# Designing a helical minibinder against a DUF3828 domain

The target is a DUF3828 domain-containing protein, and the sequence used may be just one domain of it. The site is mostly loops, flanked by short helical stretches, and mixes acidic side chains with glycines and a few nonpolar residues.

Target sequence: MRKTGMFMIAGLLLAPAVQAAPACQEPVAVARAFYEATTGNGDLLEPPPALVSPAFGKALRGERACQVREEGICTIDSDPWLDAQDGDIESPVRYIWKEASATSGQVEMRYSVWKKAYVTRMPMVRQGQGCWQVDDILTNSGRSVRKILAQPVP

Starting binder, 94 residues: DEGLEYIERLAEHSEDLDPAELLSYVRDFLLGFIDYLRRPGHRRPREDRRLLFRGMEALRRFLARPDASPELKRAADKLYWAVAREARYLRDQQ

Co-folded model of the target and the binder:
């Protein structure tokens, strides 16, 4: 004796349709867009909100609010992108993704000034299956923009 | 003195100048103003920091202009950070 009745193949029709992922960009594309929006345009503190993590966005907006309140510079006083004494970031800029986990990693932004090599790093995060966002800028000399923005104003 | 003259020129000519001329005026004003602030005996640090900050705000608006070339925007960006560094130095002396 052994036979089973077969089967109940009742599909649960509730299953959601396969949704196309939103047009999330790859980590390099997000980091490149953030660099381009915040360097030649000079507005580090007001980047497109979709490109930055909530925590980084809050730190950047907090610095802008401080500048308005103080009518002056608060914490950041040097270019986080060009970490050389003089010269310009030379084209092409190379971007290299270094994955750390499914939700974190770094984009290395490699550039030259007067043939000397520099690396700026952008920690990248995403929440679950959401879009990648820039979480910080680590300068070639090792300074963290988020740490700078968190300093008390003297 | 020269700071006041440059402010007047900036106000009178900003909308009539092409981007390269405008940046040249803003650069000359800000660099001249910084040199003035470094002279011994100058005693208005708070008002001077506010003027520097307003110049920095003007550079940010310039950087938003679509008619400025990428080269001009890079030059304005460098000037912004040079002025920011000086403004921080002046604040720290207070």
């Amino acid at each position: 004796m052994r036979k089973t009745g077969m089967f109940m193949i009742a599909g649960l029709l509730l299953a959601p349709a396969v949704q196309a992922a939103p047009a999330c960009q790859e980590p390099v594309a997000v980091a490149r867009a953030f660099y381009e929006a915040t360097t030649g345009n000079g507005d580090l503190l007001e980047p497109p909100p979709a490109l930055v993590s909530p925590a980084f966005g809050k730190a950047l907006r907090g610095e802008r609010a401080c500048q308005v309140r103080e009518e002056g510079i608060c914490t950041i006083d040097s270019d986080p992108w060009l970490d050389a004494q003089d010269g310009d970031i030379e084209s092409p800029v190379r971007y290299i993704w270094k994955e750390a986990s499914a939700t974190s990693g770094q984009v290395e932004m490699r550039y030259s000034v007067w043939k000397k090599a520099y690396v700026t790093r952008m920690p990248m995060v995403r929440q679950g299956q959401g879009c990648w966002q820039v979480d910080d800028i680590l300068t070639n000399s090792g300074r963290s923009v988020r740490k700078i923005l968190a300093q008390p104003v003297p | 003195d020269e700071g006041l003259e440059y402010i007047e020129r900036l106000a009178e000519h900003s909308e009539d100048l092409d981007p390269a001329e405008l940046l040249s005026y803003v650069r000359d004003f800000l660099l001249g103003f910084i040199d003035y602030l470094r002279r011994p005996g100058h005693r208005r640090p708070r008002e001077d920091r506010r003027l520097l900050f307003r110049g920095m705000e003007a550079l940010r608006r310039f950087l938003a202009r679509p008619d400025a070339s990428p080269e001009l925007k890079r030059a304005a960006d460098k000037l912004y950070w040079a002025v920011a560094r000086e403004a921080r130095y002046l604040r720290d002396q207070q």

The binder meets the site with helices 3 and 4. Each variant is built on the best design so far, called the parent, and compared with it. All structures and shifts in binding come from computation, and none has been checked by experiment.

## L63R

Binder L63, on helix 3, only grazes target G40, N41 and G42. With arginine here, predicted binding is improved. R63 lies against target D43 and forms a salt bridge with it, so the gain probably comes from placing a long, positive side chain beside an acidic loop region. This variant becomes the parent.

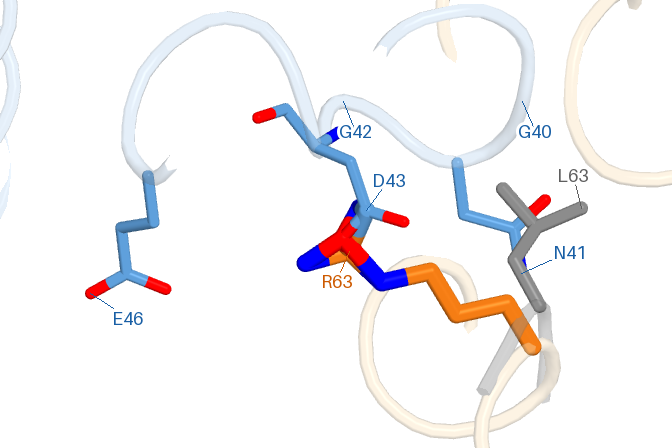
L63R near target G40, N41, G42, D43 and E46, with the old side chain gray, the new one orange and target residues blue. Dashes in these pictures mark polar contacts in a single prediction; the description keeps to bonds found in a majority of the models.

## F53W

Binder F53, on helix 3, rests against target Q67, E71 and G72. Tryptophan leaves predicted binding essentially unchanged. It covers the same residues, suggesting that either aromatic ring suits this surface. Binder R60 also gains a salt bridge to target D43, without evident benefit. The parent stays.

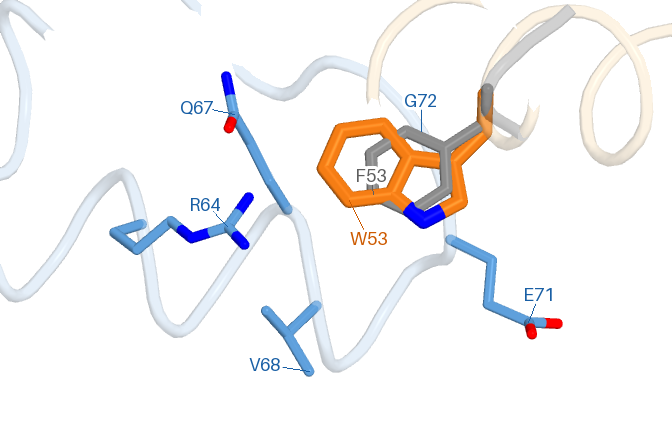
F53W with target R64, Q67, V68, E71 and G72.

## L59Y/R63Y/D77S

On helix 3, binder L59 has no steady contact and R63 pairs with target D43. Binder D77, on helix 4, sits against target G40, close to the like-charged D79. The variant is a much poorer predicted binder and is dropped. Y63 rests on target N41, while Y59 and S77 only brush the target. Losing the D43 salt bridge plausibly contributes, though no change is isolated.

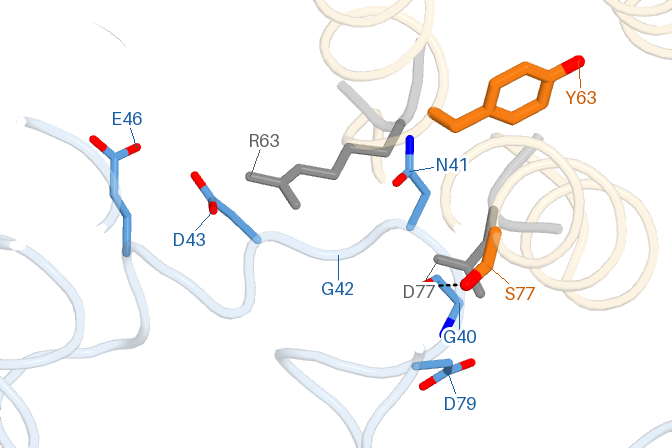
R63Y and D77S with target G40, N41, D43 and D79.

## F53T/R60Y/D77Y

Binder F53 covers target Q67, E71 and G72, R60 pairs with target E46, and binder D77 touches target G40. Predicted binding is sharply reduced, and the parent is kept. All the new side chains form hydrogen bonds: T53 to the target's E71 backbone, Y60 to its D43, and Y77 to its T39 and D79. These apparently cannot replace the aromatic ring and the salt bridges lost from binder E57, R60 and R63.

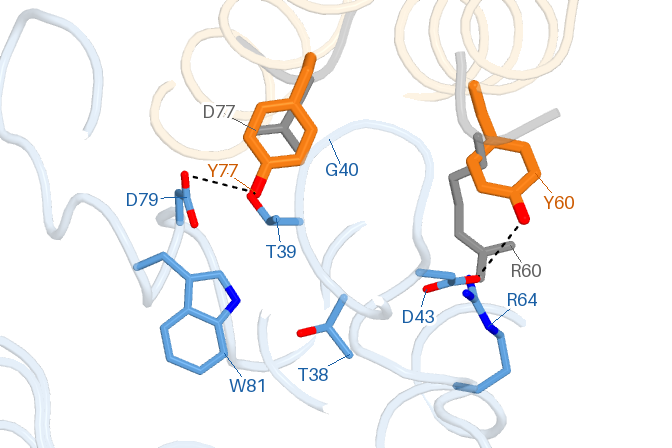
D77Y and R60Y with target T39, G40, D43, R64 and D79.

## A58L/A64R/A87S

Binder A58 and A64, on helix 3, have no steady target contact, and A87, on helix 4, lightly touches target I73. Together the changes are expected to enhance affinity. S87 sits more closely against I73, while binder L58 and R64 stay off the target. Closer packing may help, as may added positive charge near an acidic site, but their shares cannot be separated. All three are carried into the new parent.

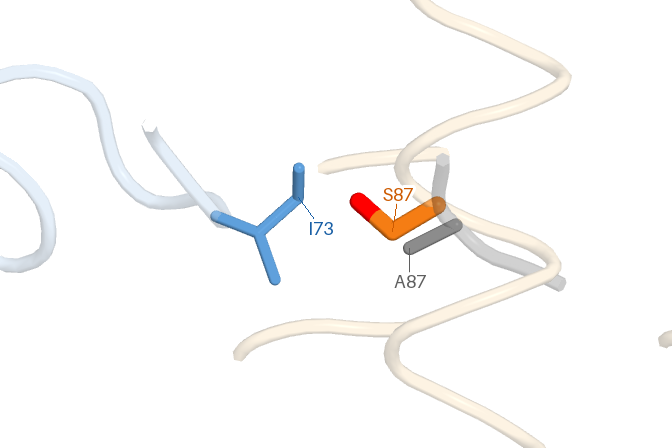
A87S beside target I73.

## D77N

Binder D77 now touches target G40 and hydrogen-bonds to the backbone of target N41. Predicted binding is about the same with asparagine. N77 keeps these contacts and adds hydrogen bonds with target N41 and D79, perhaps only replacing bonds to water. The change is not kept.

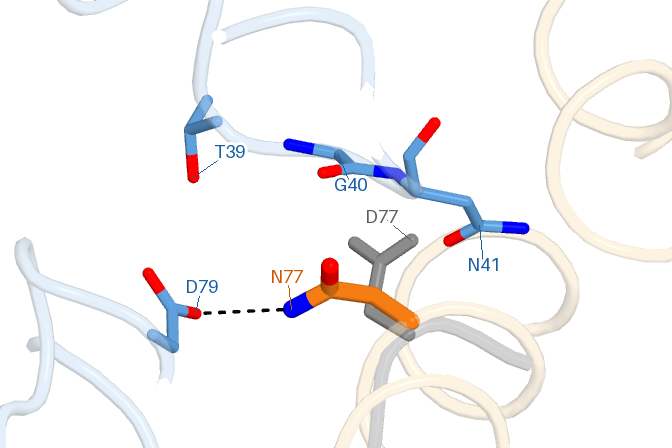
D77N with target T39, G40, N41 and D79.

## E12A/K73R/Q93N

Binder E12, on helix 1, and K73 and Q93, on helix 4, make no lasting contact with the target. The variant is neither a better nor a poorer predicted binder. Only R73 reaches the target, skimming N41, which is probably too little to matter. The parent stands.

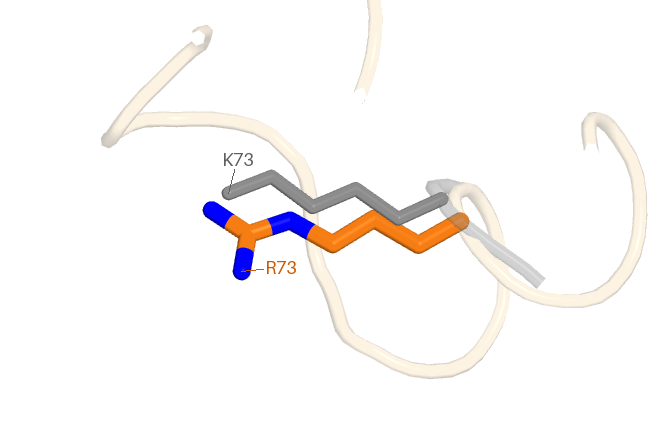
K73R, with no target residue close enough to be drawn.

## F53W on the A58L/L63R/A64R/A87S parent

Binder F53 still lies on target Q67, E71 and G72. Predicted binding is again unchanged by tryptophan. The larger ring also reaches target V68, but this extra coverage seems to add little, and phenylalanine remains.

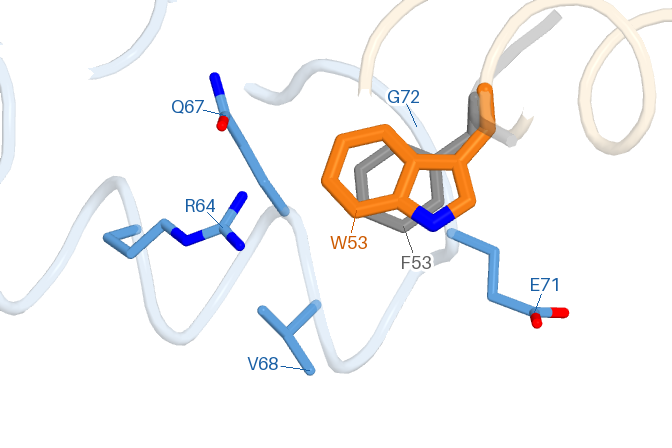
F53W with target R64, Q67, V68, E71 and G72.

## K73R

Binder K73, which has no steady partner on the target, is now changed alone. No appreciable effect on affinity is expected. Arginine keeps the charge and likewise finds no lasting contact, so lysine stays.

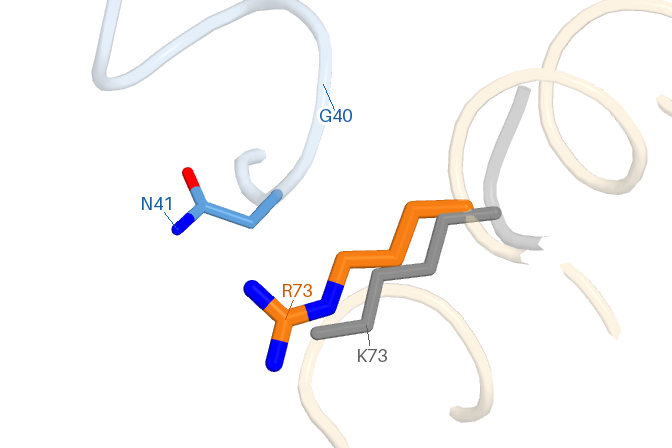
K73R near target G40 and N41.

## E12A

Binder E12 lies on helix 1, away from the interface. Predicted binding holds level with alanine, which also misses the target. Removing this distant negative charge appears unimportant, and the change is set aside.

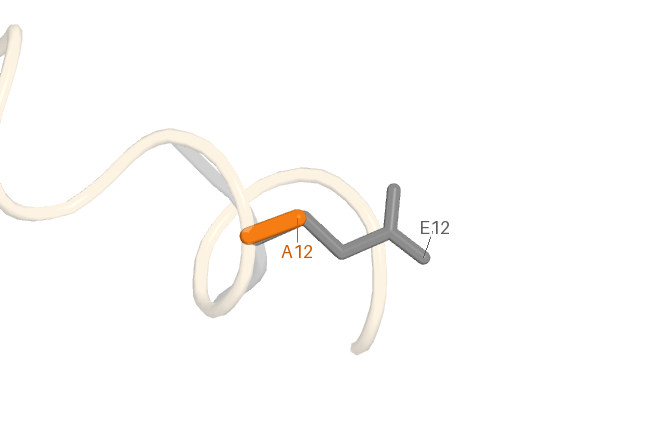
E12A, with no target residue within drawing range.

## L59E/R64Q/R74I

On helix 3, binder L59 grazes target N41 and binder R64 has no steady contact. On helix 4, R74 forms a salt bridge with target D88. This combination is expected to reduce affinity greatly and is discarded. I74 rests on target G40, with a hydrogen bond between their backbones, but cannot pair with D88. Q64 brushes target E46, and E59 has no partner. Each change makes the binder more negative, which likely suits this acidic site poorly.

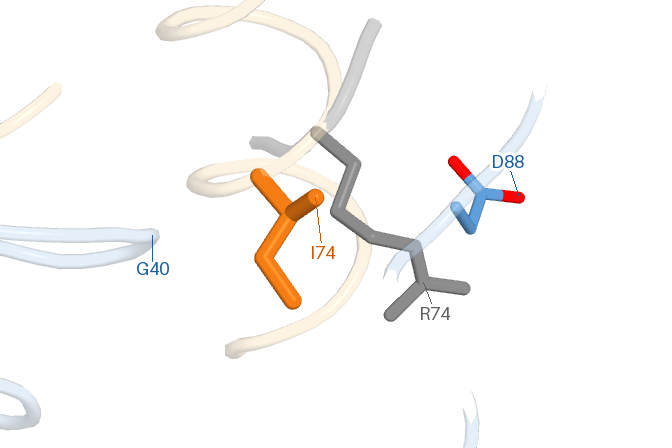
R74I with target G40 and D88.

## F53R/D77Q/W81Y

Binder F53 covers target Q67, E71 and G72, and binder D77 contacts target G40 and N41. W81, on helix 4, spans the target loop from I76 to D79. The result is a far poorer predicted binder, so the parent stays. R53 pairs with target E71, but binder R50 loses that partner. Q77 moves to target T39, Y81 no longer reaches target I76, and binder M56 leaves target I73. Reduced nonpolar packing is a likely cause, though it cannot be pinned on one change.

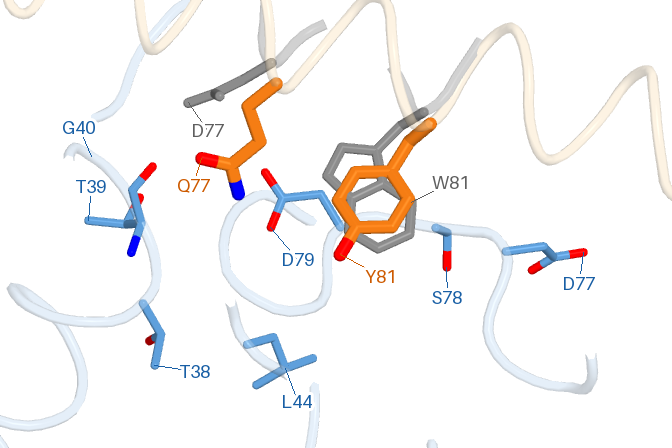
W81Y and D77Q with target T39, G40, D77, S78 and D79.

## K73R/D77Q/Y80R

All three positions are on binder helix 4: K73 has no steady contact, D77 touches target G40 and N41, and Y80 skims target N41, G42 and Q67. Predicted binding is largely unchanged, and nothing is carried forward. R73 settles on N41, while Q77 and R80 touch the target only lightly. Binder R63 trades its salt bridge to target D43 for a hydrogen bond to the G40 backbone. That bridge thus seems dispensable here, perhaps offset by the new bond and the added positive charge.

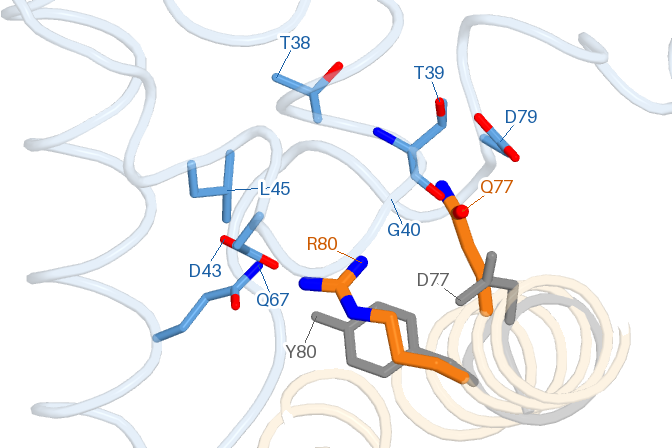
D77Q and Y80R with target T38, T39, Q67 and D79.

## R49K/R63V/K78A

On helix 3, binder R49 grazes target E71 and R63 pairs with target D43. On helix 4, K78 bonds to the target's G87 backbone and forms a salt bridge with its D88. Predicted binding is reduced, and the variant is dropped. K49 remains marginal, V63 rests on target N41, and A78 has no steady contact. Binder W81 also loses target I76. The lost charge pairs probably account for much of the decline.

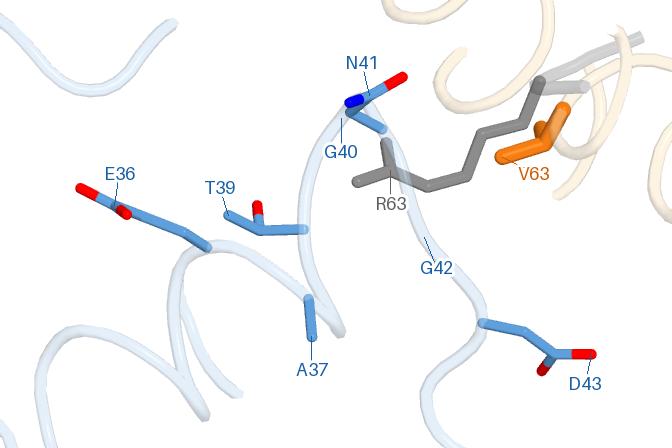
R63V with target G40, N41, G42 and D43.

## E57D/A76N/A84S

Binder E57, on helix 3, pairs with target R64. On helix 4, A76 has no steady contact and A84 sits against target D77. This variant is a poorer predicted binder, so the parent is retained. D57 keeps the salt bridge, N76 brushes target N41, and S84 hydrogen-bonds to the backbone of target D77. Binder R64 takes over target D43 from R63, and W81 loses target I76. A subtle shift in fit is possible, but the contacts give no clear explanation.

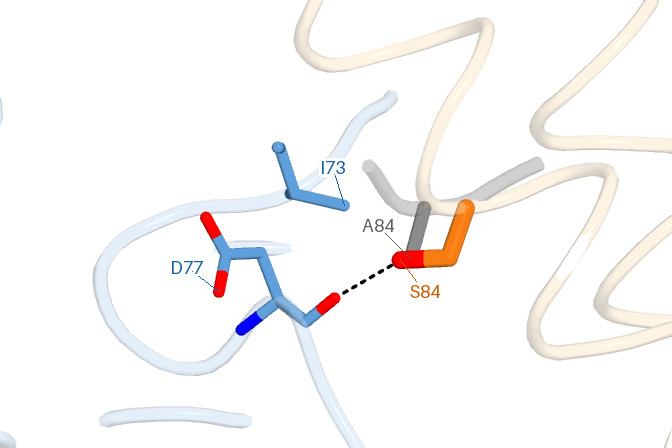
A84S with target I73 and D77.

## L17M

Binder L17 sits in a loop with no steady target contact. Methionine makes no real difference to predicted binding, as fits a similarly nonpolar residue that also stays off the target. Leucine is kept.

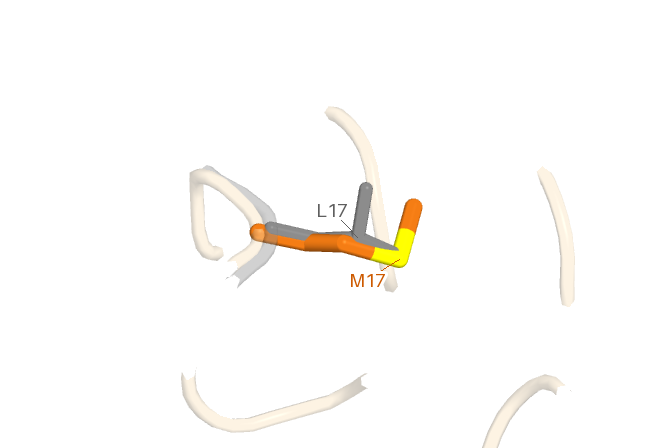
L17M, with no target residue near enough to show.

## F53E

Binder F53, lying on target Q67, E71 and G72, is changed alone to glutamate. Predicted binding is greatly reduced, and the change is rejected. E53 touches target G72 and hydrogen-bonds to the I73 backbone, but leaves Q67 and E71. The salt bridges from binder R50 to target E71 and from binder E57 to target R64 both disappear. Removing the ring and placing an acid near E71 probably unsettles this whole patch.

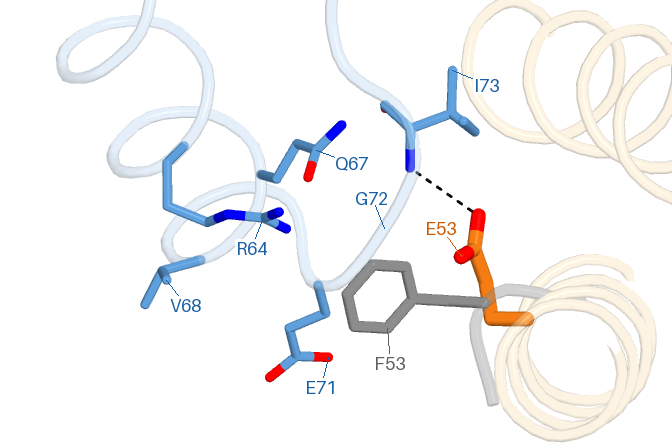
F53E with target R64, Q67, E71, G72 and I73.

## What the predictions favor

The best design carries A58L/L63R/A64R/A87S. It is a much better predicted binder than the starting design, and its interface is modelled with confidence.

Final binder: DEGLEYIERLAEHSEDLDPAELLSYVRDFLLGFIDYLRRPGHRRPREDRRLLFRGMELLRRFRRRPDASPELKRAADKLYWAVARESRYLRDQQ

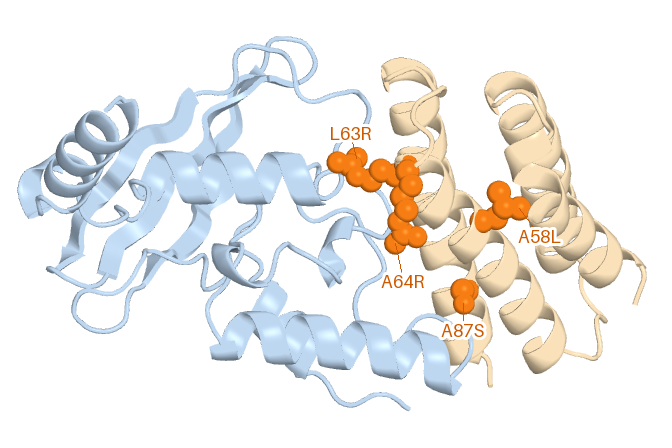
The final complex, with the target pale blue, the binder pale orange and the side chains that differ from the start as orange spheres.

The predictions favor an aromatic residue at binder position 53, phenylalanine or tryptophan, over target Q67, E71 and G72. Binder W81 covers the target's I76 to D79 loop, and M56 and S87 lie against its I73, although their individual contributions are untested.

Around this packing, the models favor positive side chains facing the target's acids. Arginine at binder position 63, beside target D43, is the only single change that improves predicted binding. Binder R50 pairs with target E71, R60 with E46, R74 and K78 with D88, and R88 with target D77. Binder E57 supplies the opposite charge for target R64.

Binder position 77 accepts asparagine, and the changes tried at 12, 17 and 73 have little effect. The predictions argue against a small polar or charged residue at 53, against stripping positive charge from the binding face, and against trading packing or salt bridges for extra hydrogen bonds.